# Interface mutations in a minibinder against a DUF2169 domain-containing protein

The target was a DUF2169 domain-containing protein from Pseudomonadota.

Target sequence: MSQPRFPYPLQPLRVPGGWHITVNTLFEVEPGPDTMQWFSSALLLWGSCRDTGYCFNSHFEPEDDPDGEFVLEMGKVQYDRHGKIVRGSDAFLGEFRTRSKAAFIARVELFMQDPAA

Starting binder sequence: GSFGLTKEEIIKEIKWLAKKLAPYVKNEEDLKEVQEDLKFYVKALLKLEIEGDEEEVIKEAEKVIEEVFKEYKQ

A model of the two together, with the target as the first chain:
């Protein structure tokens, strides 16, 4: 997969075995008045583990607000025999909100390491 | 659900990314390369699709990509 051409590289993450970062628009830049355009995606960071069904998604809100929060949503889904998400199979496990990018990354990595905790 | 994507959500994301890439396209070779990268990204997003018609998503995404780059063609 080729990376998009952006002024910032993607944020490094420790991704344990079995997990994939399916959508990644989290760049190595802090939110601020001049960088909000890089945090406007509804799919900021999205990961999944097919073997277990654990998954997460995230976004930054409010949109265009440098004092906003990273929002991490954690869940579990079922996959059909074709690898598609089964409609209605998703279960919400929890939400984590923080203004700190470092805290957001740490929580994402923690969830991938131990999603059942 | 909140852990899968509808067609509308996939198309919104492709449009967002195309708009972010458009200012960096300086010639026809860049344009072709960026459009191919976006098509590859559509295939990645389709892995998150909830029970969908992949061909319909691909066709609409290609249309949106063309419309965005028509606006930024230089």
């Amino acid at each position: 997969m080729s990376q998009p051409r952006f002024p910032y590289p993607l944020q490094p993450l420790r991704v344990p075995g079995g997990w994939h970062i399916t959508v990644n628009t989290l760049f190595e830049v802090e939110p601020g008045p001049d960088t909000m355009q890089w945090f406007s995606s509804a799919l900021l960071l999205w990961g999944s583990c097919r073997d277990t069904g654990y998954c997460f998604n995230s976004h930054f809100e409010p949109e265009d607000d440098p004092d906003g929060e990273f929002v991490l949503e954690m869940g579990k889904v079922q996959y059909d025999r074709h690898g598609k998400i089964v409609r209605g199979s998703d279960a919400f496990l929890g939400e984590f909100r923080t203004r700190s990018k470092a805290a957001f990354i740490a929580r994402v990595e923690l969830f991938m390491q131990d999603p059942a905790a | 659900g909140s852990f899968g994507l509808t067609k509308e959500e996939i198309i919104k994301e492709i449009k967002w990314l195309a708009k972010k890439l458009a200012p960096y396209v300086k010639n026809e070779e860049d344009l072709k390369e960026v459009q191919e990268d976006l098509k590859f990204y559509v295939k990645a997003l389709l892995k998150l699709e909830i029970e969908g018609d992949e061909e319909e998503v691909i066709k609409e995404a290609e249309k949106v990509i063309e419309e965005v780059f028509k606006e930024y063609k230089q």

All structures and binding effects described here, however plausible, were computed rather than measured.

## The N-terminal loop and the two contact helices

The first step was F3N+L48M. Binder F3, in the N-terminal loop, lay against target strand residues including C55, M74 and F92, while L48 in helix 2 touched target T22 and W46. Predicted affinity was far lower, and the binder could no longer be placed reliably. Loss of an aromatic anchor was a likely cause, although neither mutation was tested alone.

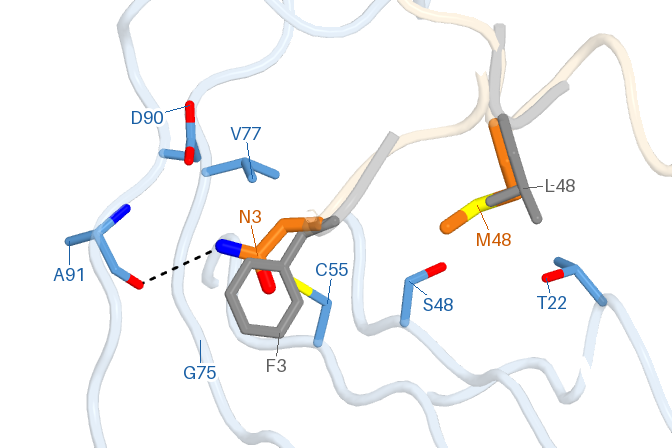
F3N+L48M near target T22, C55 and V77, with old side chains in gray, new ones in orange and target residues in blue. Here and below, any dashes link polar atoms that lie close in one sampled model; the text goes by what most predictions agree on, which may be fewer bonds.

Returning to the starting design, the next step introduced E13Q+K20M+F40N. In helix 1, E13 hydrogen-bonded to target S41 and K20 to the backbone of target Q37; in helix 2, F40 touched target M1. The combination was predicted to be strongly beneficial and became the best design so far. Q13 bonded to the target backbone at A42 and L43, M20 rested on target F6, Q37 and W38, and N40 made no stable contact. Unlike glutamate, glutamine can donate hydrogen bonds, which may have suited this target loop.

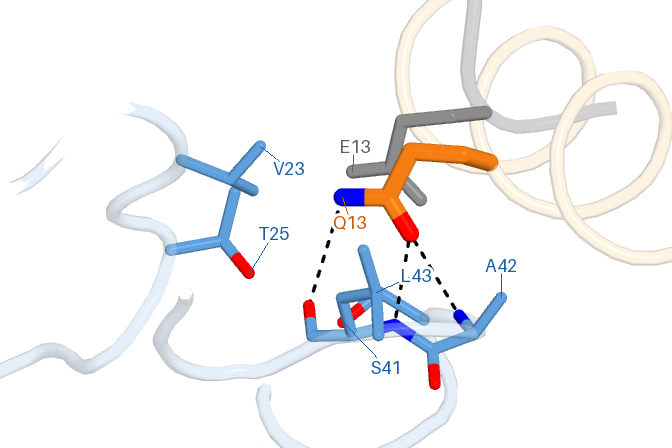
E13Q beside target S41, A42 and L43.

Q13Y then replaced that backbone-bonding amide with an aromatic ring. Predicted affinity was lower, so glutamine stayed. Tyrosine lay against target V23, T25 and L43, but this packing apparently did not repay the lost hydrogen bonds.

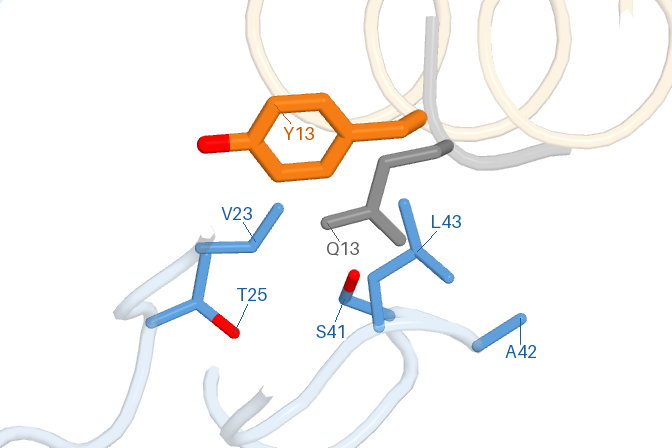
Q13Y among target V23, T25 and L43.

In helix 2, Y41E altered a residue that leaned on target M1. The mutation was predicted to be beneficial and was carried forward. E41 had no persistent partner, although binder F3 gained a backbone hydrogen bond to target D90. The local contacts did not explain the improvement.

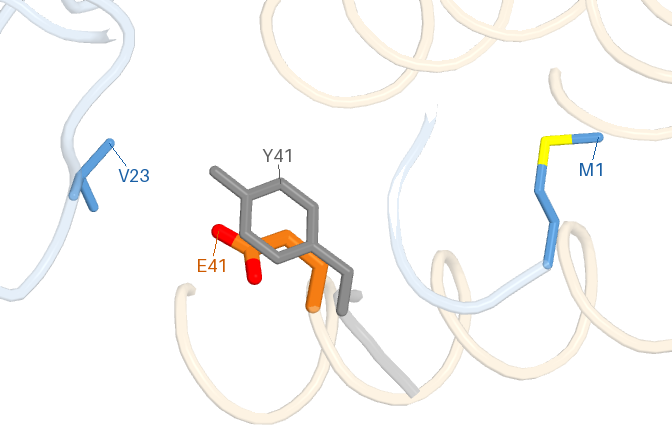
Y41E near target M1 and V23.

## Helix 1 and the surrounding contacts

Q13E+Y24F+I50T changed the glutamine bonded to target A42 and L43, a helix 1 tyrosine touching target P4, R5 and F6, and a loop isoleucine contacting target I85 and R87. Predicted affinity was lower than for the best design so far, and the set was dropped. E13 returned to target S41, F24 reached target P7 and W38, and T50 retained only target I85. The backbone bonds lost at positions 13 and 50 may both have mattered.

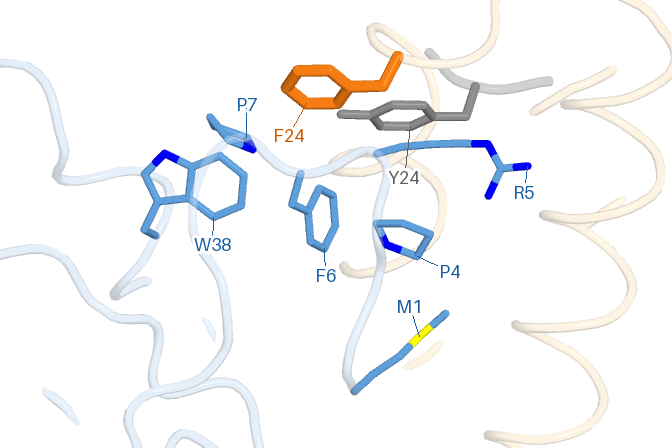
Y24F beside target R5, F6, P7 and W38.

Q13L put a nonpolar side chain of similar size in place of the amide bonded to target A42 and L43. It was predicted to be strongly deleterious and was not kept. Leucine touched only target V23, suggesting that this site needed hydrogen bonding more than hydrophobic bulk.

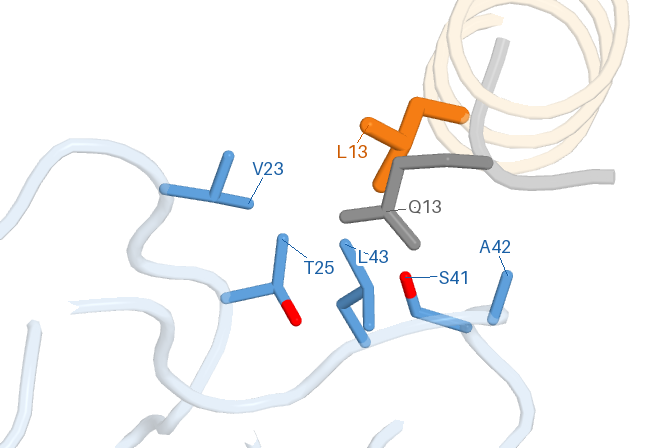
Q13L with target V23, A42 and L43.

F3Y+W16D+Y24V altered three binder aromatics: F3 on the target strands, Y24 on target P4 to F6, and W16 in helix 1, which covered target T25, S40 and S41 and hydrogen-bonded to target Q37 and S40. Predicted affinity was much lower, and none was retained. Y3 stayed on the strands, bonding to the backbone of target M74, but D16 only grazed target A42 and V24 lost stable contact. Reduced packing along helix 1 probably contributed.

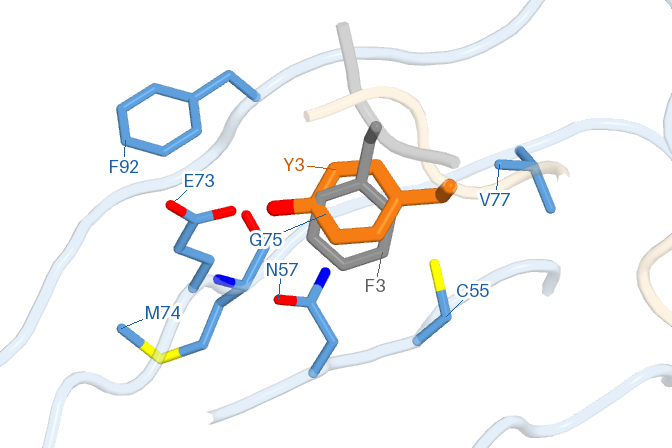
F3Y against target C55, N57 and M74.

M20K restored the original lysine where methionine touched target F6, Q37 and W38. The reversion was predicted to be neutral, and M20 remained. Lysine kept the same partners and hydrogen-bonded to target Q37, so either long, flexible side chain seemed adequate. K20M was therefore unlikely to explain the earlier gain.

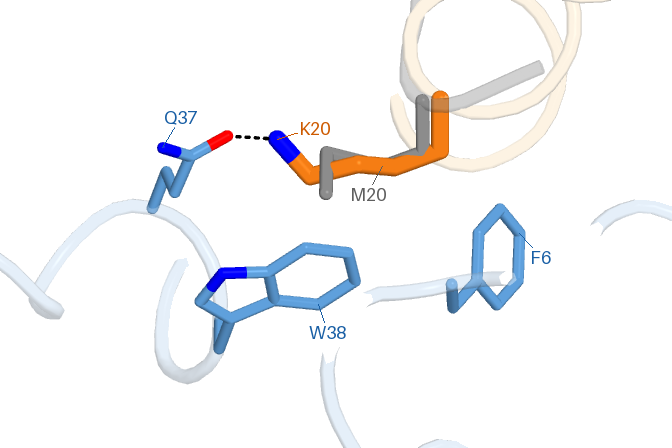
M20K beside target F6, Q37 and W38.

## Contacts with the target's N-terminus and nearby loops

In W16L+E33R+V34L, the tryptophan on target T25, S40 and S41 was replaced along with two helix 2 residues touching target M1. The set was predicted to be highly deleterious and was discarded. L16 reached only target S41, while R33 and L34 had no lasting partners. Leucine lacks the breadth and hydrogen-bond donor of an indole, a plausible part of the cost.

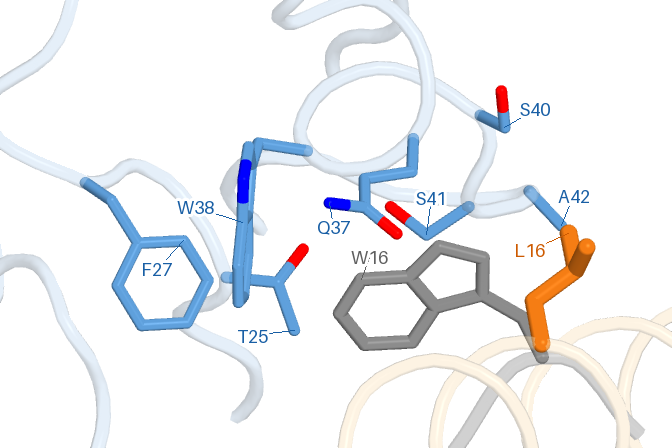
W16L near target T25, Q37, S40 and S41.

E33W alone replaced the glutamate that touched target M1 and bonded to its backbone. Predicted affinity was essentially unchanged, and E33 was kept. Tryptophan still lay against target M1 without the hydrogen bond, implying a tolerant position.

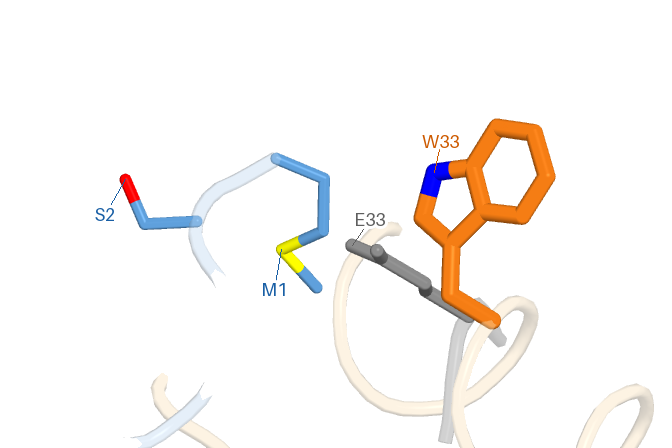
E33W beside target M1 and S2.

E33M+D37W changed that glutamate again, together with a helix 2 aspartate that only brushed target M1. Predicted affinity was far lower, and the pair was rejected. Both new residues touched target P4, while binder F3 lost its backbone bond to target D90. Since position 33 had tolerated tryptophan, bulk at position 37 may have shifted the binder.

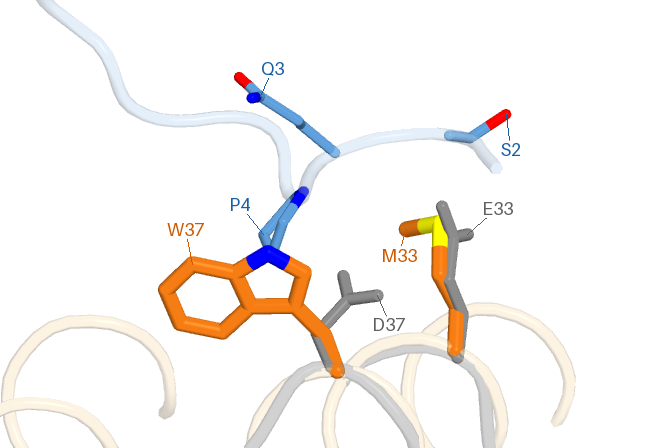
E33M+D37W near target S2, Q3 and P4, with the old binder superimposed on the new pose.

L21M varied a helix 1 leucine resting on target P4 and F6. This step was predicted to be neutral and was not adopted. Methionine made only glancing contact with target M1 and F6, so close packing here appeared dispensable.

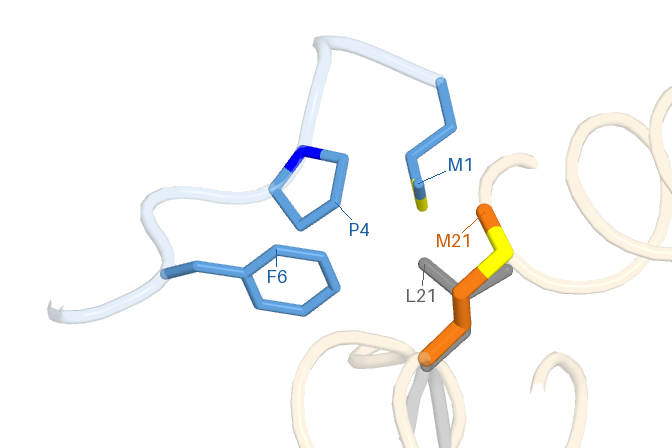
L21M with target M1, P4 and F6.

## The helix faces and the loop after helix 2

E9W+W16S+K47E involved E9 in helix 1, which grazed target A42; W16, on target T25, S40 and S41; and K47 in helix 2, whose backbone bonded to that of target I85. Together they were predicted to be strongly deleterious and were set aside. W9 settled against target A42, but S16 kept only target S41 and E47 lost the backbone bond. Shrinking residue 16 was again a likely contributor.

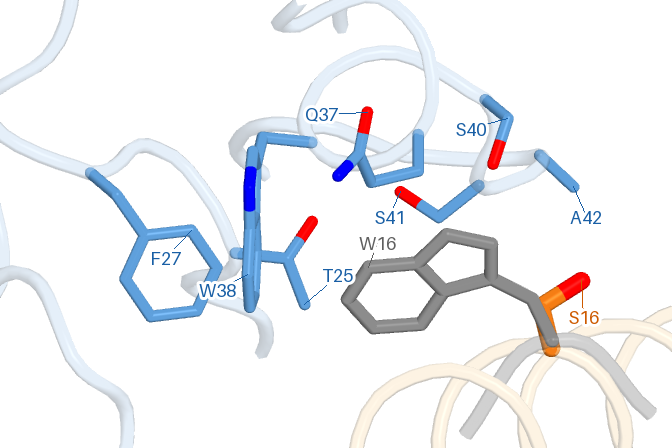
W16S near target T25, S40 and S41.

Q13Y+Y24L replaced the glutamine on target A42 and L43 and the tyrosine on target P4 to F6. Predicted affinity was lower, leaving the best design so far unchanged. Y13 touched target V23, T25 and L43, and L24 kept target R5 and F6. The resemblance to Q13Y alone suggested that the missing glutamine bonds could account for the result.

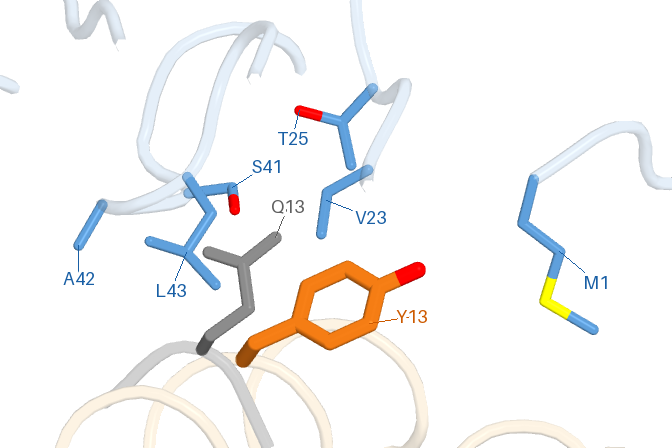
Q13Y beside target V23, T25, A42 and L43.

E9Q+A44K concerned two marginal residues: E9 scarcely reached target A42, and A44 in helix 2 had no stable contact. Predicted affinity was higher, and both mutations were carried forward. Q9 remained peripheral, whereas K44 lay along target T22 and hydrogen-bonded to its backbone. Lysine's reach offered one explanation, though removing the charge at position 9 may also have helped.

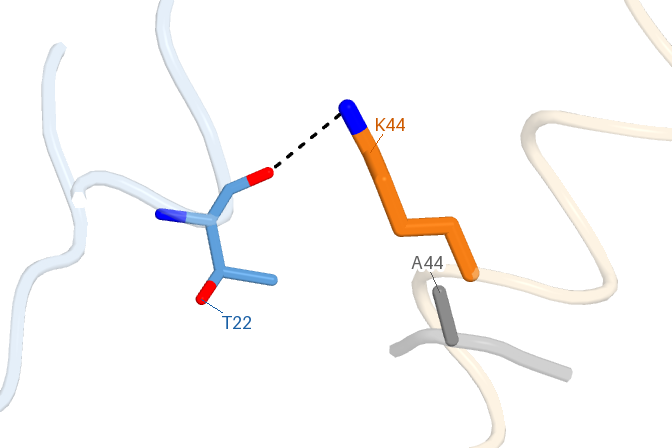
A44K beside target T22.

Q13R+K44R placed arginine at two positions bonded to the target backbone, the first at A42 and L43 and the second at T22. The pair was predicted to be severely deleterious and was dropped. R44 preserved its backbone bond, but R13 bonded to target T25 instead, making position 13 the likelier source of the loss.

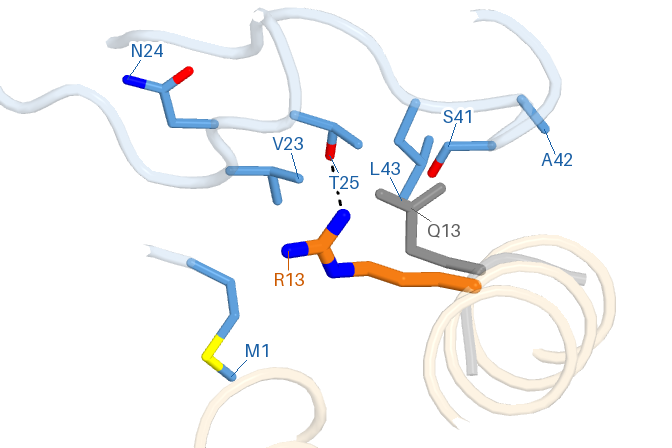
Q13R among target V23, T25 and L43.

Q35K+I50V combined a helix 2 residue lacking stable target contact with the loop isoleucine on target I85 and R87. Predicted affinity stayed about the same, and neither mutation was kept. K35 found no partner. V50 touched both target residues without the former backbone bond, a loss perhaps offset by a salt bridge between binder E51 and target R87.

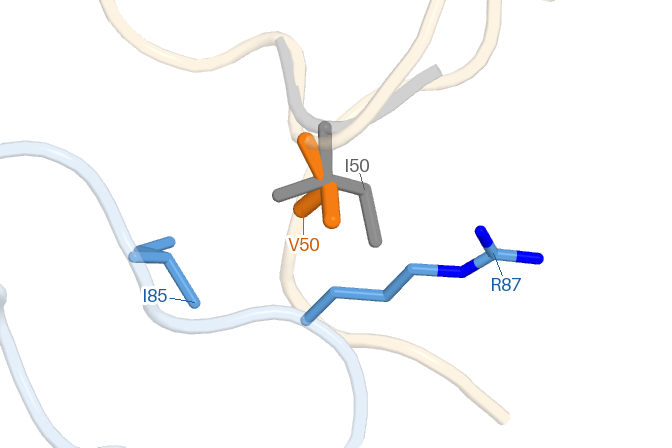
I50V beside target I85 and R87.

## What the target favored

The best design overall carried E9Q+E13Q+K20M+F40N+Y41E+A44K. Its interface was confidently modelled, and its predicted affinity was far higher than that of the starting design.

Final binder sequence: GSFGLTKEQIIKQIKWLAKMLAPYVKNEEDLKEVQEDLKNEVKKLLKLEIEGDEEEVIKEAEKVIEEVFKEYKQ

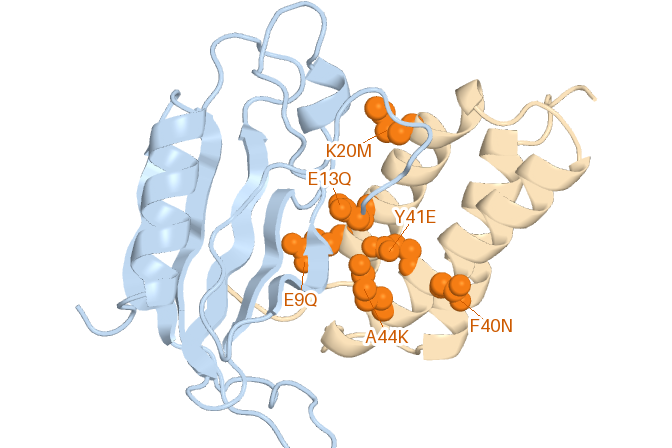
The final complex, with the target in pale blue, the binder in pale orange and side chains that differ from the start as orange spheres.

The predictions most clearly favored glutamine at binder position 13, hydrogen-bonded to the target backbone at A42 and L43. They also favored phenylalanine at position 3 against the target strands and tryptophan at position 16 over target S40 and S41, although both were changed only in combinations. Glutamate was preferred to tyrosine at position 41, and a lysine at position 44 reaching target T22 was favored together with Q9. Binder positions 20, 21, 33, 35 and 50 each tolerated a substitution.

The changes to avoid, by these predictions, were acidic, aliphatic, aromatic or basic replacements of binder Q13 and, less certainly, a small polar residue at position 3, smaller residues at position 16 and bulk at position 37.